# Side-chain requirements at a nanobody interface with a *Dyella* fimbrial protein

The target was a type 1 fimbrial protein from *Dyella*.

Target sequence: MGTHMNSEMTGPDTFTSATGFSISLNDCPAGMDSIQYQIDPVTSVVNSANSVVALDGSSTATGVGIQLLDNKGTAALPLSTPITFHGYNQNVGGNYSIPLKARYYQTGDRVGAGKANTSVTFTMAYD

Starting nanobody, numbered sequentially rather than by an antibody scheme: QVQLVESGGGSVQAGGSLRLSCAASGSISSFNMIGWYRQAPGKQRELVAAIFLLGGTNYADFVKGRFTISRDNAKNTVYLQMNSLKPEDTAVYYCKATSNRVPIGGDEPDYWGQGTQVTVSS

Here is the predicted structure of the unmutated complex.
């Protein structure tokens, strides 16, 4: 994500290309009606409508946050609310991957390049 | 970094019992899953039992009814009570934990213990 920093952000509320990442679900039990998950920011939410969270304390970049997106990269990922994982096969359980996207999102008037990282808390629930 | 330390392995005769412990260096409430895996010589590592943060357990078909996984949050420890042991249960048993903290652009970290040997004599 660092290589996208300055070339694509041209003012507040602009952003870089989205980059894919995934969260692994290993050894899930069979027989549950559904799997739900919830993503909670560890840092402050700097733009709640667009699911933009602040960088962590080890970061040196300025004027940017990280926007969390669905797997298509077109919608803001809901934060702090349960989301159904549609890929679960209740007959067998097993191993799965939740595909998501993230991008840098300009929050200030100017972008200062640097290290730009954050983390989230991922919580699973079975029904 | 999280460290997992297994203990409680050893040698027993068939029909005997052992209790394995997996002590974590941090809070086990920070893991979505903690599980026991085993590997016998010449075999692939396989799931034995897993316990999930918000409840639920998963037992391999070969161990259901004989083994019980449990957790003690105050001691940051997960246990595997193994009863009615068979020679086929002989393996190195490993503890695995999956963190609920995910770096963006990364994956949930998995942590493994060093393993503890279980040997069941006929």
């Amino acid at each position: 994500m660092g290589t996208h920093m300055n070339s694509e952000m041209t003012g507040p509320d602009t952003f870089t290309s989205a980059t894919g990442f995934s969260i692994s679900l290993n050894d899930c039990p069979a027989g549950m009606d559904s799997i739900q998950y919830q993503i909670d920011p560890v840092t402050s939410v700097v733009n709640s409508a667009n699911s933009v969270v602040a960088l962590d304390g080890s970061s040196t970049a300025t004027g940017v946050g990280i926007q969390l997106l669905d797997n298509k990269g077109t919608a803001a990922l809901p934060l702090s609310t349960p989301i159904t994982f549609h890929g679960y096969n209740q007959n067998v359980g097993g191993n799965y991957s939740i595909p998501l996207k993230a991008r840098y999102y300009q929050t200030g008037d100017r972008v200062g390049a640097g290290k730009a990282n954050t983390s989230v808390t991922f919580t699973m629930a079975y029904d | 970094q999280v460290q997992l330390v297994e203990s409680g392995g050893g040698s027993v005769q068939a029909g005997g019992s052992l209790r394995l412990s997996c002590a974590a260096s941090g809070s086990i409430s920070s893991f979505n899953m903690i599980g026991w895996y085993r590997q016998a010589p010449g075999k692939q590592r396989e799931l034995v039992a897993a316990i999930f943060l918000l409840g639920g357990t998963n037992y391999a078909d070969f161990v259901k009814g004989r083994f019980t996984i449990s957790r003690d949050n105050a001691k940051n420890t997960v246990y595997l009570q193994m009863n009615s042991l068979k020679p086929e249960d002989t393996a190195v048993y490993y503890c695995k934990a999956t963190s609920n903290r995910v770096p963006i652009g990364g994956d949930e970290p998995d942590y493994w213990g060093q393993g503890t040997q279980v040997t069941v004599s006929s």

All structures and binding outcomes described here were computed, not measured.

## The CDR2 and CDR3 loops

The first mutant carried p.Phe52Tyr in CDR2, where the phenylalanine had rested against target Pro29 and Tyr126. With this mutation, the binder was predicted to bind much as before, and the starting design remained the parent. Tyr52 kept the ring contacts and added a hydrogen bond to the backbone of target Asp27, a gain perhaps offset by the cost of removing water from the hydroxyl.

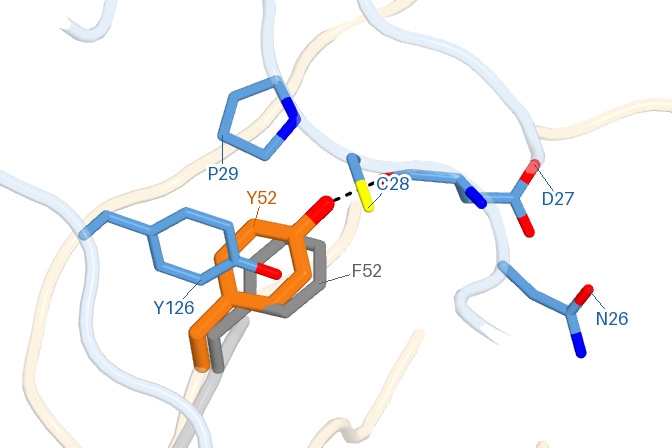
The p.Phe52Tyr site, with the old side chain in gray, the new one in orange, and target residues including Asp27, Pro29 and Tyr126 in blue. The close-ups each come from a single predicted structure, whose polar contacts are dashed; the text counts only contacts that most of the models share.

In CDR3, p.Ile104Tyr replaced an isoleucine that lay among target Phe21, Leu68, Thr118 and Val120 and paired its backbone with Thr118. The prediction flagged a large possible loss of affinity, and the mutation was discarded. The mutant could not be placed reliably on the target, suggesting that this largely hydrophobic pocket could not accommodate a bulkier ring with a polar tip.

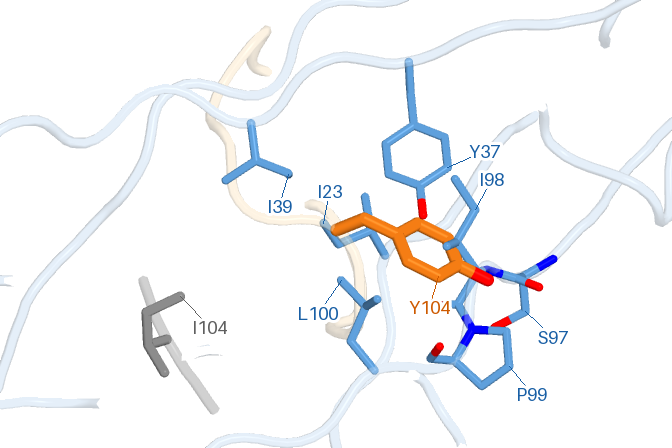
The p.Ile104Tyr mutant laid onto the parent's pose, near target residues including Ile23, Tyr37, Ile39 and Leu100.

The mutation p.Asp107Ala removed a CDR3 carboxylate that had no persistent contact with the target. Applied to the parent, it yielded a binder of roughly equivalent predicted affinity and was not retained. Ala107 also stayed unengaged, although binder Asn32 gained contact with target Phe122. In this background, the aspartate apparently had little to lose.

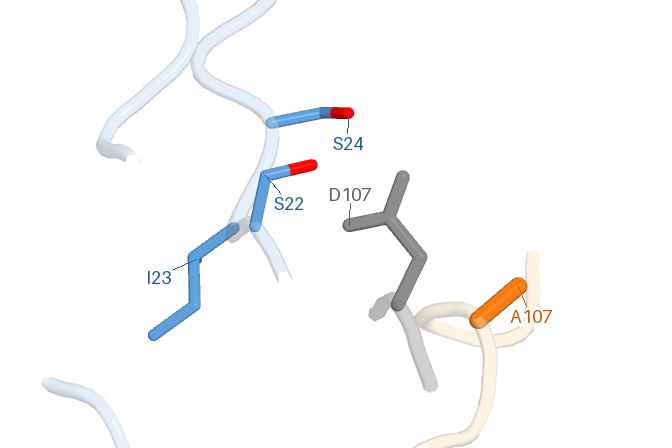
The p.Asp107Ala site beside target Ser22, Ile23 and Ser24.

## The target strand around Phe122 and the loop around Pro29

The next mutation, p.Asn100Arg, altered a CDR3 residue that lay against target Thr121 and shared a main-chain hydrogen bond with Phe122. The arginine form was predicted to grip the target more tightly and became the parent. Arg100 preserved those interactions and added a hydrogen bond to target Thr123, while Asn32 in the binder's CDR1 gained packing against target Met124 and a hydrogen bond to its backbone. The benefit may therefore have come from better seating along this strand as a whole.

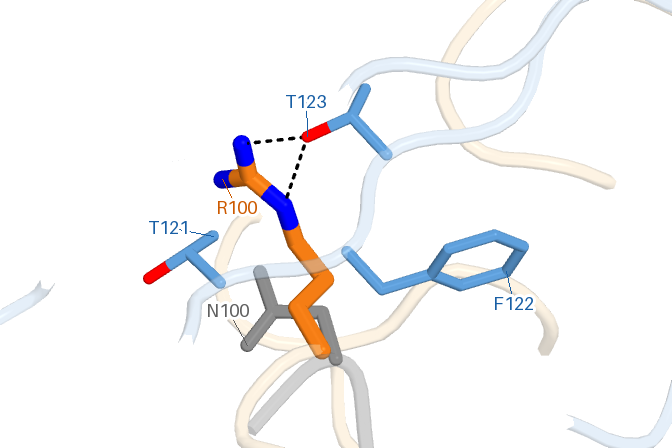
The p.Asn100Arg site with target Thr121, Phe122 and Thr123.

In p.Gly56Lys + p.Pro103Ser, the original residues had only grazed the target, CDR2 Gly56 at Met32 and CDR3 Pro103 at Thr118 and Ser119. For this mutant, computed affinity stayed about level, and the parent was kept. Lys56 lay across target Pro29, Met32 and Tyr126, whereas Ser103 remained peripheral. Binder Tyr37 and Val102 gained packing against target Asp27 and Ile23, respectively, but binder Glu108 lost its contact with Ile23. The contacts did not explain why the added packing brought no benefit.

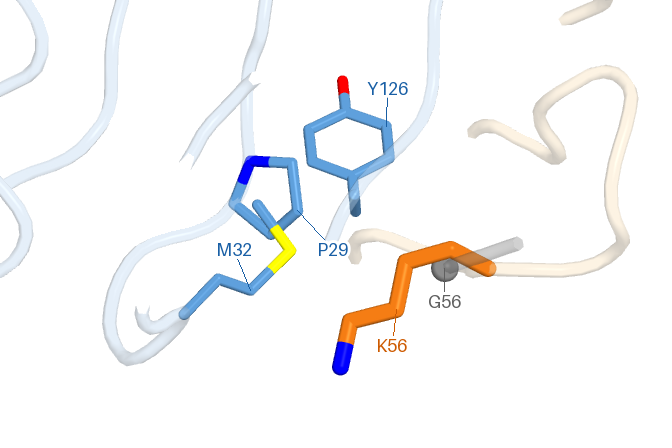
The p.Gly56Lys site with target Pro29, Met32 and Tyr126.

The pair p.Arg100Thr + p.Pro103Leu replaced the arginine that engaged target Thr121, Phe122 and Thr123, together with the same peripheral proline. With these mutations, the binder was expected to bind about as avidly as the parent, and neither was adopted. Thr100 kept only the main-chain bond to Phe122, and Leu103 merely brushed the surface. Binder Asn32 lost its packing against target Met124 but kept the hydrogen bond. The bond to Thr123 thus seemed dispensable, unless the leucine compensated for it.

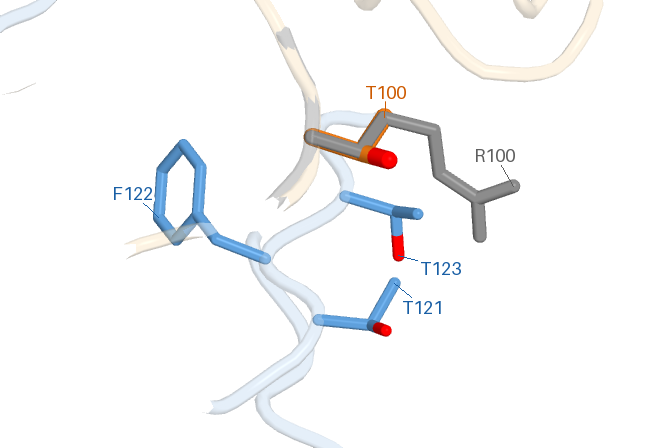
The p.Arg100Thr site with target Thr121, Phe122 and Thr123.

The mutant p.Phe52Tyr + p.Glu108Ile changed both the ring lying against target Pro29 and Tyr126 and a CDR3 glutamate touching target Ile23. The prediction flagged a possible affinity gain, and this mutant became the parent. Tyr52 again bonded to the backbone of target Asp27, and Ile108 kept the Ile23 contact. Binder Tyr37 and Val102 gained packing against target Asp27 and Phe122, respectively. Because p.Phe52Tyr alone had been neutral in the starting design, replacing a charge beside the nonpolar Ile23 plausibly helped, although a joint effect could not be excluded.

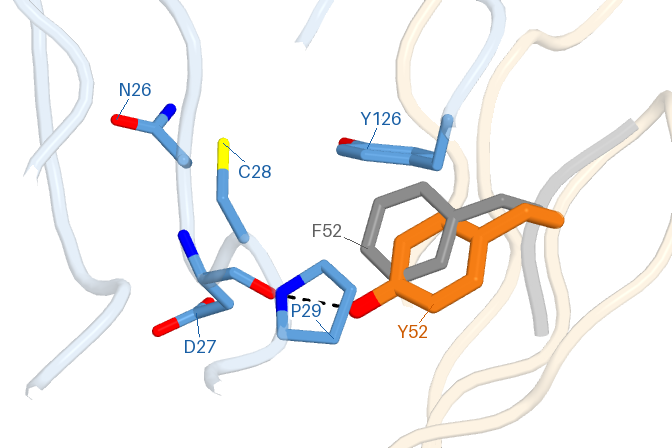
The p.Phe52Tyr site with target Asn26 to Pro29 and Tyr126.

The mutation p.Arg100His placed a shorter, aromatic side chain where arginine had spanned target Thr121 to Thr123. Applied to the parent, it yielded a far looser predicted binder and was rejected. His100 retained the Thr121 and Phe122 interactions but not the bond to Thr123, and binder Asn32 lost both its packing and its hydrogen bond at target Met124. Since the threonine mutant had tolerated losing Thr123, the Met124 bond offered the better explanation: it was present with arginine or threonine at position 100 and absent with asparagine or histidine.

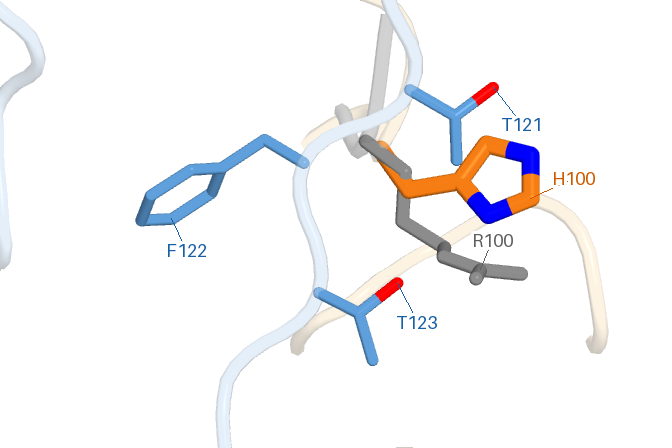
The p.Arg100His site with target Thr121, Phe122 and Thr123.

## The rim of the interface and the paired strand

The combination p.Gly56Pro + p.Thr98Ile + p.Gly106Ser changed one CDR2 and two CDR3 residues, none of which had consistently touched the target. This form of the binder gripped the target more tightly in the prediction, and all three mutations were carried forward. Pro56 settled against target Pro29, Met32 and Tyr126, Ser106 skimmed Phe21 and Ser22, and Ile98 remained unengaged. Binder Leu54 gained a main-chain bond with target Tyr126, and binder Asp107 now met target Ile23 and Ser24. Replacing flexible glycines may have steadied both loops, but no mutation could be credited individually.

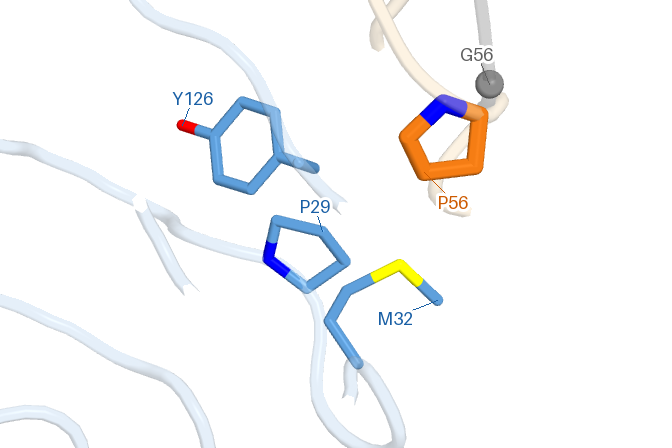
The p.Gly56Pro site with target Pro29, Met32 and Tyr126.

In p.Asn32Ile + p.Gly55Thr + p.Gly105Leu, the replaced asparagine had bonded to the backbone of target Phe122 and Met124 and rested against the latter. Binder Gly55 and Gly105 had lightly touched target Tyr126 and Phe21, respectively. With these mutations, the binder was predicted to bind far less avidly, and the parent stood.

Ile32 lay against target Phe122, Thr55 against Ala125 and Tyr126, and Leu105 against target Thr19, Ala102 and Tyr104. Binder Tyr52, Arg100 and Arg101 gained hydrogen bonds, but binder Tyr37, Tyr52 and Leu54 lost packing against target Asp27, Pro29 and Ala125, respectively. Isoleucine could not reproduce the amide's hydrogen bonds, which was one likely cost, although the new side chains at the glycine positions might also have shifted the loops.

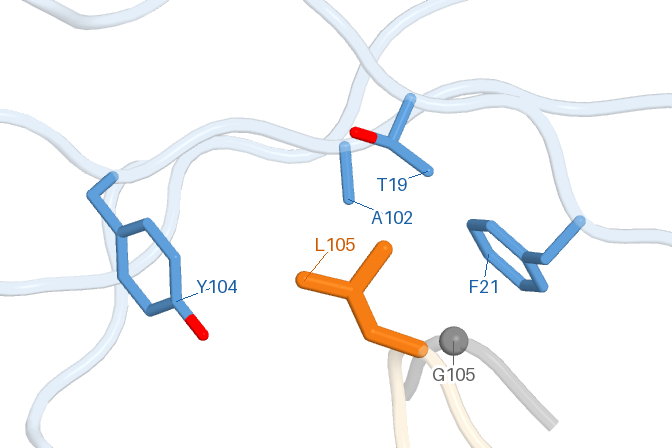
The p.Gly105Leu site with target Thr19, Phe21, Ala102 and Tyr104.

The mutant p.Asn32Met + p.Arg101Asp + p.Val102Gly altered the same asparagine and two CDR3 residues. Arg101 had lain against target Val42 and Ser119, while Val102 had contacted target Ile23 and Phe122 and paired its backbone with Val120. The prediction flagged a large possible affinity loss, and the set was dropped. No dependable bound arrangement emerged. Loss of the amide, charge reversal and exchange of a strand-favoring valine for glycine could each have disturbed the pairing with the target strand.

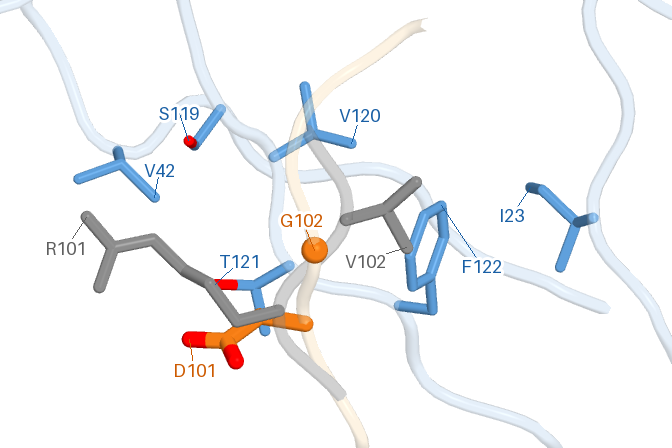
The p.Arg101Asp + p.Val102Gly sites with target Ile23, Val42 and Ser119 to Phe122.

## The target surfaces around Ile23 and Tyr126

The pair p.Ser106Leu + p.Ile108Gly replaced a serine at the edge of target Phe21 and Ser22 and an isoleucine seated against target Ile23 and Phe122. Applied to the parent, it yielded a much looser binder in the model and was not kept. Neither new residue held a lasting contact. Binder Asp107 lost its packing against target Ile23 and its bond to the Ser24 backbone, and binder Pro56 parted from target Pro29. Removing the isoleucine probably uncovered a hydrophobic patch and loosened the loop, though the leucine may have contributed.

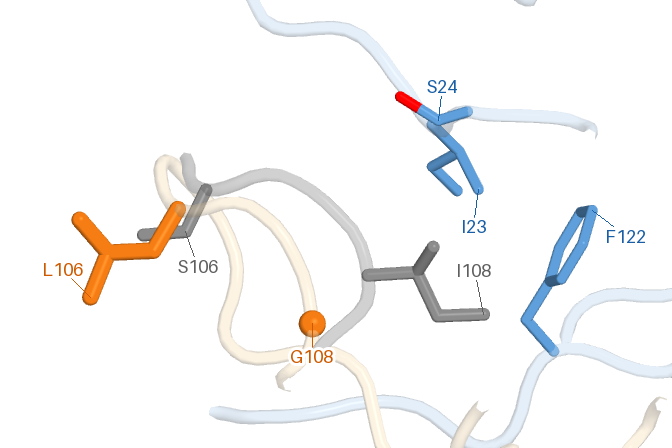
The p.Ser106Leu + p.Ile108Gly sites with target Ile23, Ser24 and Phe122.

The combination p.Tyr52Trp + p.Pro56Ile + p.Ser106Lys changed the same serine and two CDR2 residues that both touched target Pro29 and Tyr126. Tyr52 had also bonded to target Asp27, and Pro56 had met target Met32. For this mutant, predicted affinity stayed roughly level, leaving the parent in place. Trp52 lost the Asp27 bond but extended its packing to target Met124, while Ile56 and Lys106 made only glancing contacts. Binder Leu47 lost contact with target Asp27, and Leu54 lost its interactions with target Ala125 and Tyr126. The broader indole may have offset these losses.

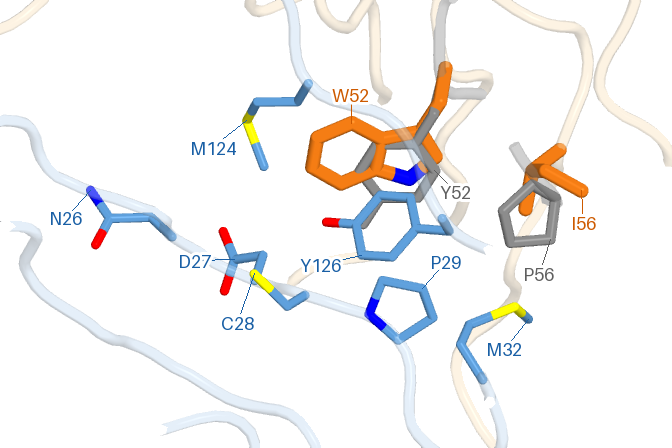
The p.Tyr52Trp + p.Pro56Ile sites with target residues including Asp27, Pro29, Met32, Met124 and Tyr126.

In p.Pro56Phe + p.Asp107Pro, the original proline had covered target Pro29, Met32 and Tyr126. The aspartate had lain against target Ile23 and Ser24, bonding to the serine's backbone and side chain. This form was predicted to grip the target far less tightly and was set aside. Phe56 kept Pro29 and Met32 but not Tyr126, binder Leu54 lost its main-chain bond to that tyrosine, and Pro107 made no stable contact. Disruption in either loop could have accounted for the decline.

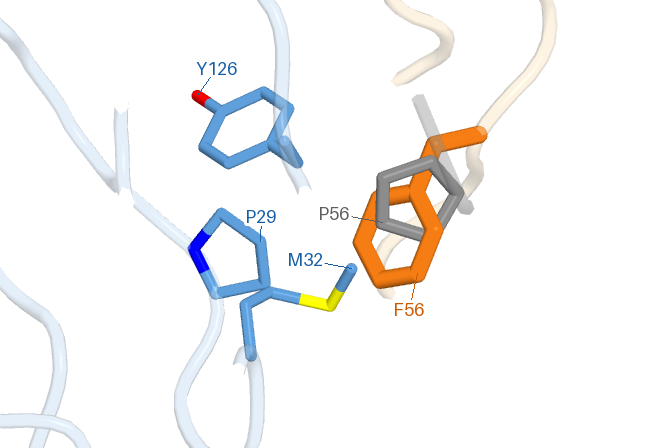
The p.Pro56Phe site with target Pro29, Met32 and Tyr126.

The single mutation p.Asp107Tyr replaced only the aspartate engaged with target Ile23 and Ser24. For this mutant, computed affinity fell, and the parent was retained. Tyr107 found no steady partner, although binder Ile98 gained contact with target Asn26. Losing the hydrogen bonding to Ser24 was the likely cause. This also fitted the earlier tolerance of alanine, which had been introduced before Asp107 engaged the target.

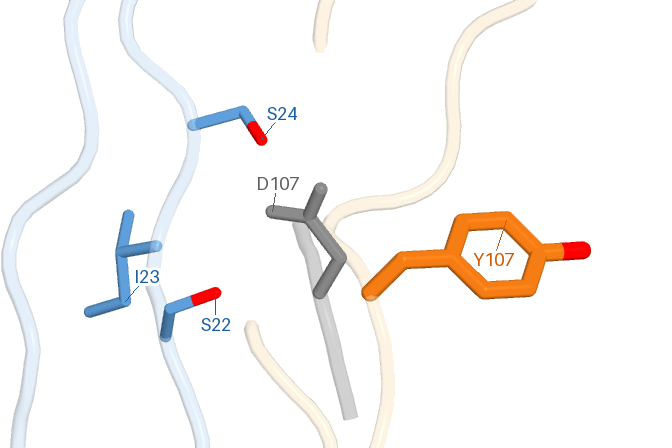
The p.Asp107Tyr site with target Ser22, Ile23 and Ser24.

## The interface as a whole

The best design carried p.Phe52Tyr + p.Gly56Pro + p.Thr98Ile + p.Asn100Arg + p.Gly106Ser + p.Glu108Ile. Its predicted binding was far better than that of the starting nanobody, and its interface was modelled with confidence.

Final sequence: QVQLVESGGGSVQAGGSLRLSCAASGSISSFNMIGWYRQAPGKQRELVAAIYLLGPTNYADFVKGRFTISRDNAKNTVYLQMNSLKPEDTAVYYCKAISRRVPIGSDIPDYWGQGTQVTVSS

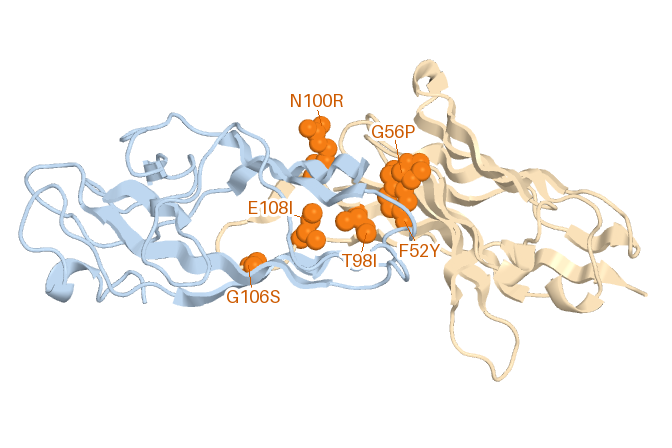
The whole final complex, with the target in pale blue, the binder in pale orange and the side chains that differ from the start as orange spheres.

Overall, the predictions favored a CDR3 that ran along the target like an added β-strand, with binder residues 100, 102 and 104 pairing their backbones with target Phe122, Val120 and Thr118. Branched aliphatic side chains at binder positions 102, 104 and 108 suited the hydrophobic surface formed by target Phe21, Ile23, Leu68, Val120 and Phe122. Arginine was favored at position 100, with threonine tolerated in one combination. Short polar side chains completed this region, binder Asn32 bonding to the backbone of target Phe122 and Met124, and binder Asp107 to target Ser24.

Around target Pro29 and Tyr126, the favored arrangement had an aromatic residue at binder position 52, proline at 56 and main-chain pairing through Leu54, although a mutant containing Trp52 and Ile56 fared comparably. Binder Asn58 and the framework residues Tyr37 and Leu47 engaged target Asp27 but were never varied. The predictions disfavored tyrosine at binder position 104, histidine at 100 and tyrosine in place of an engaged Asp107. On the less direct evidence of combined mutations, they also argued against hydrophobic replacements for Asn32, glycine at 102 or 108, and proline at 107.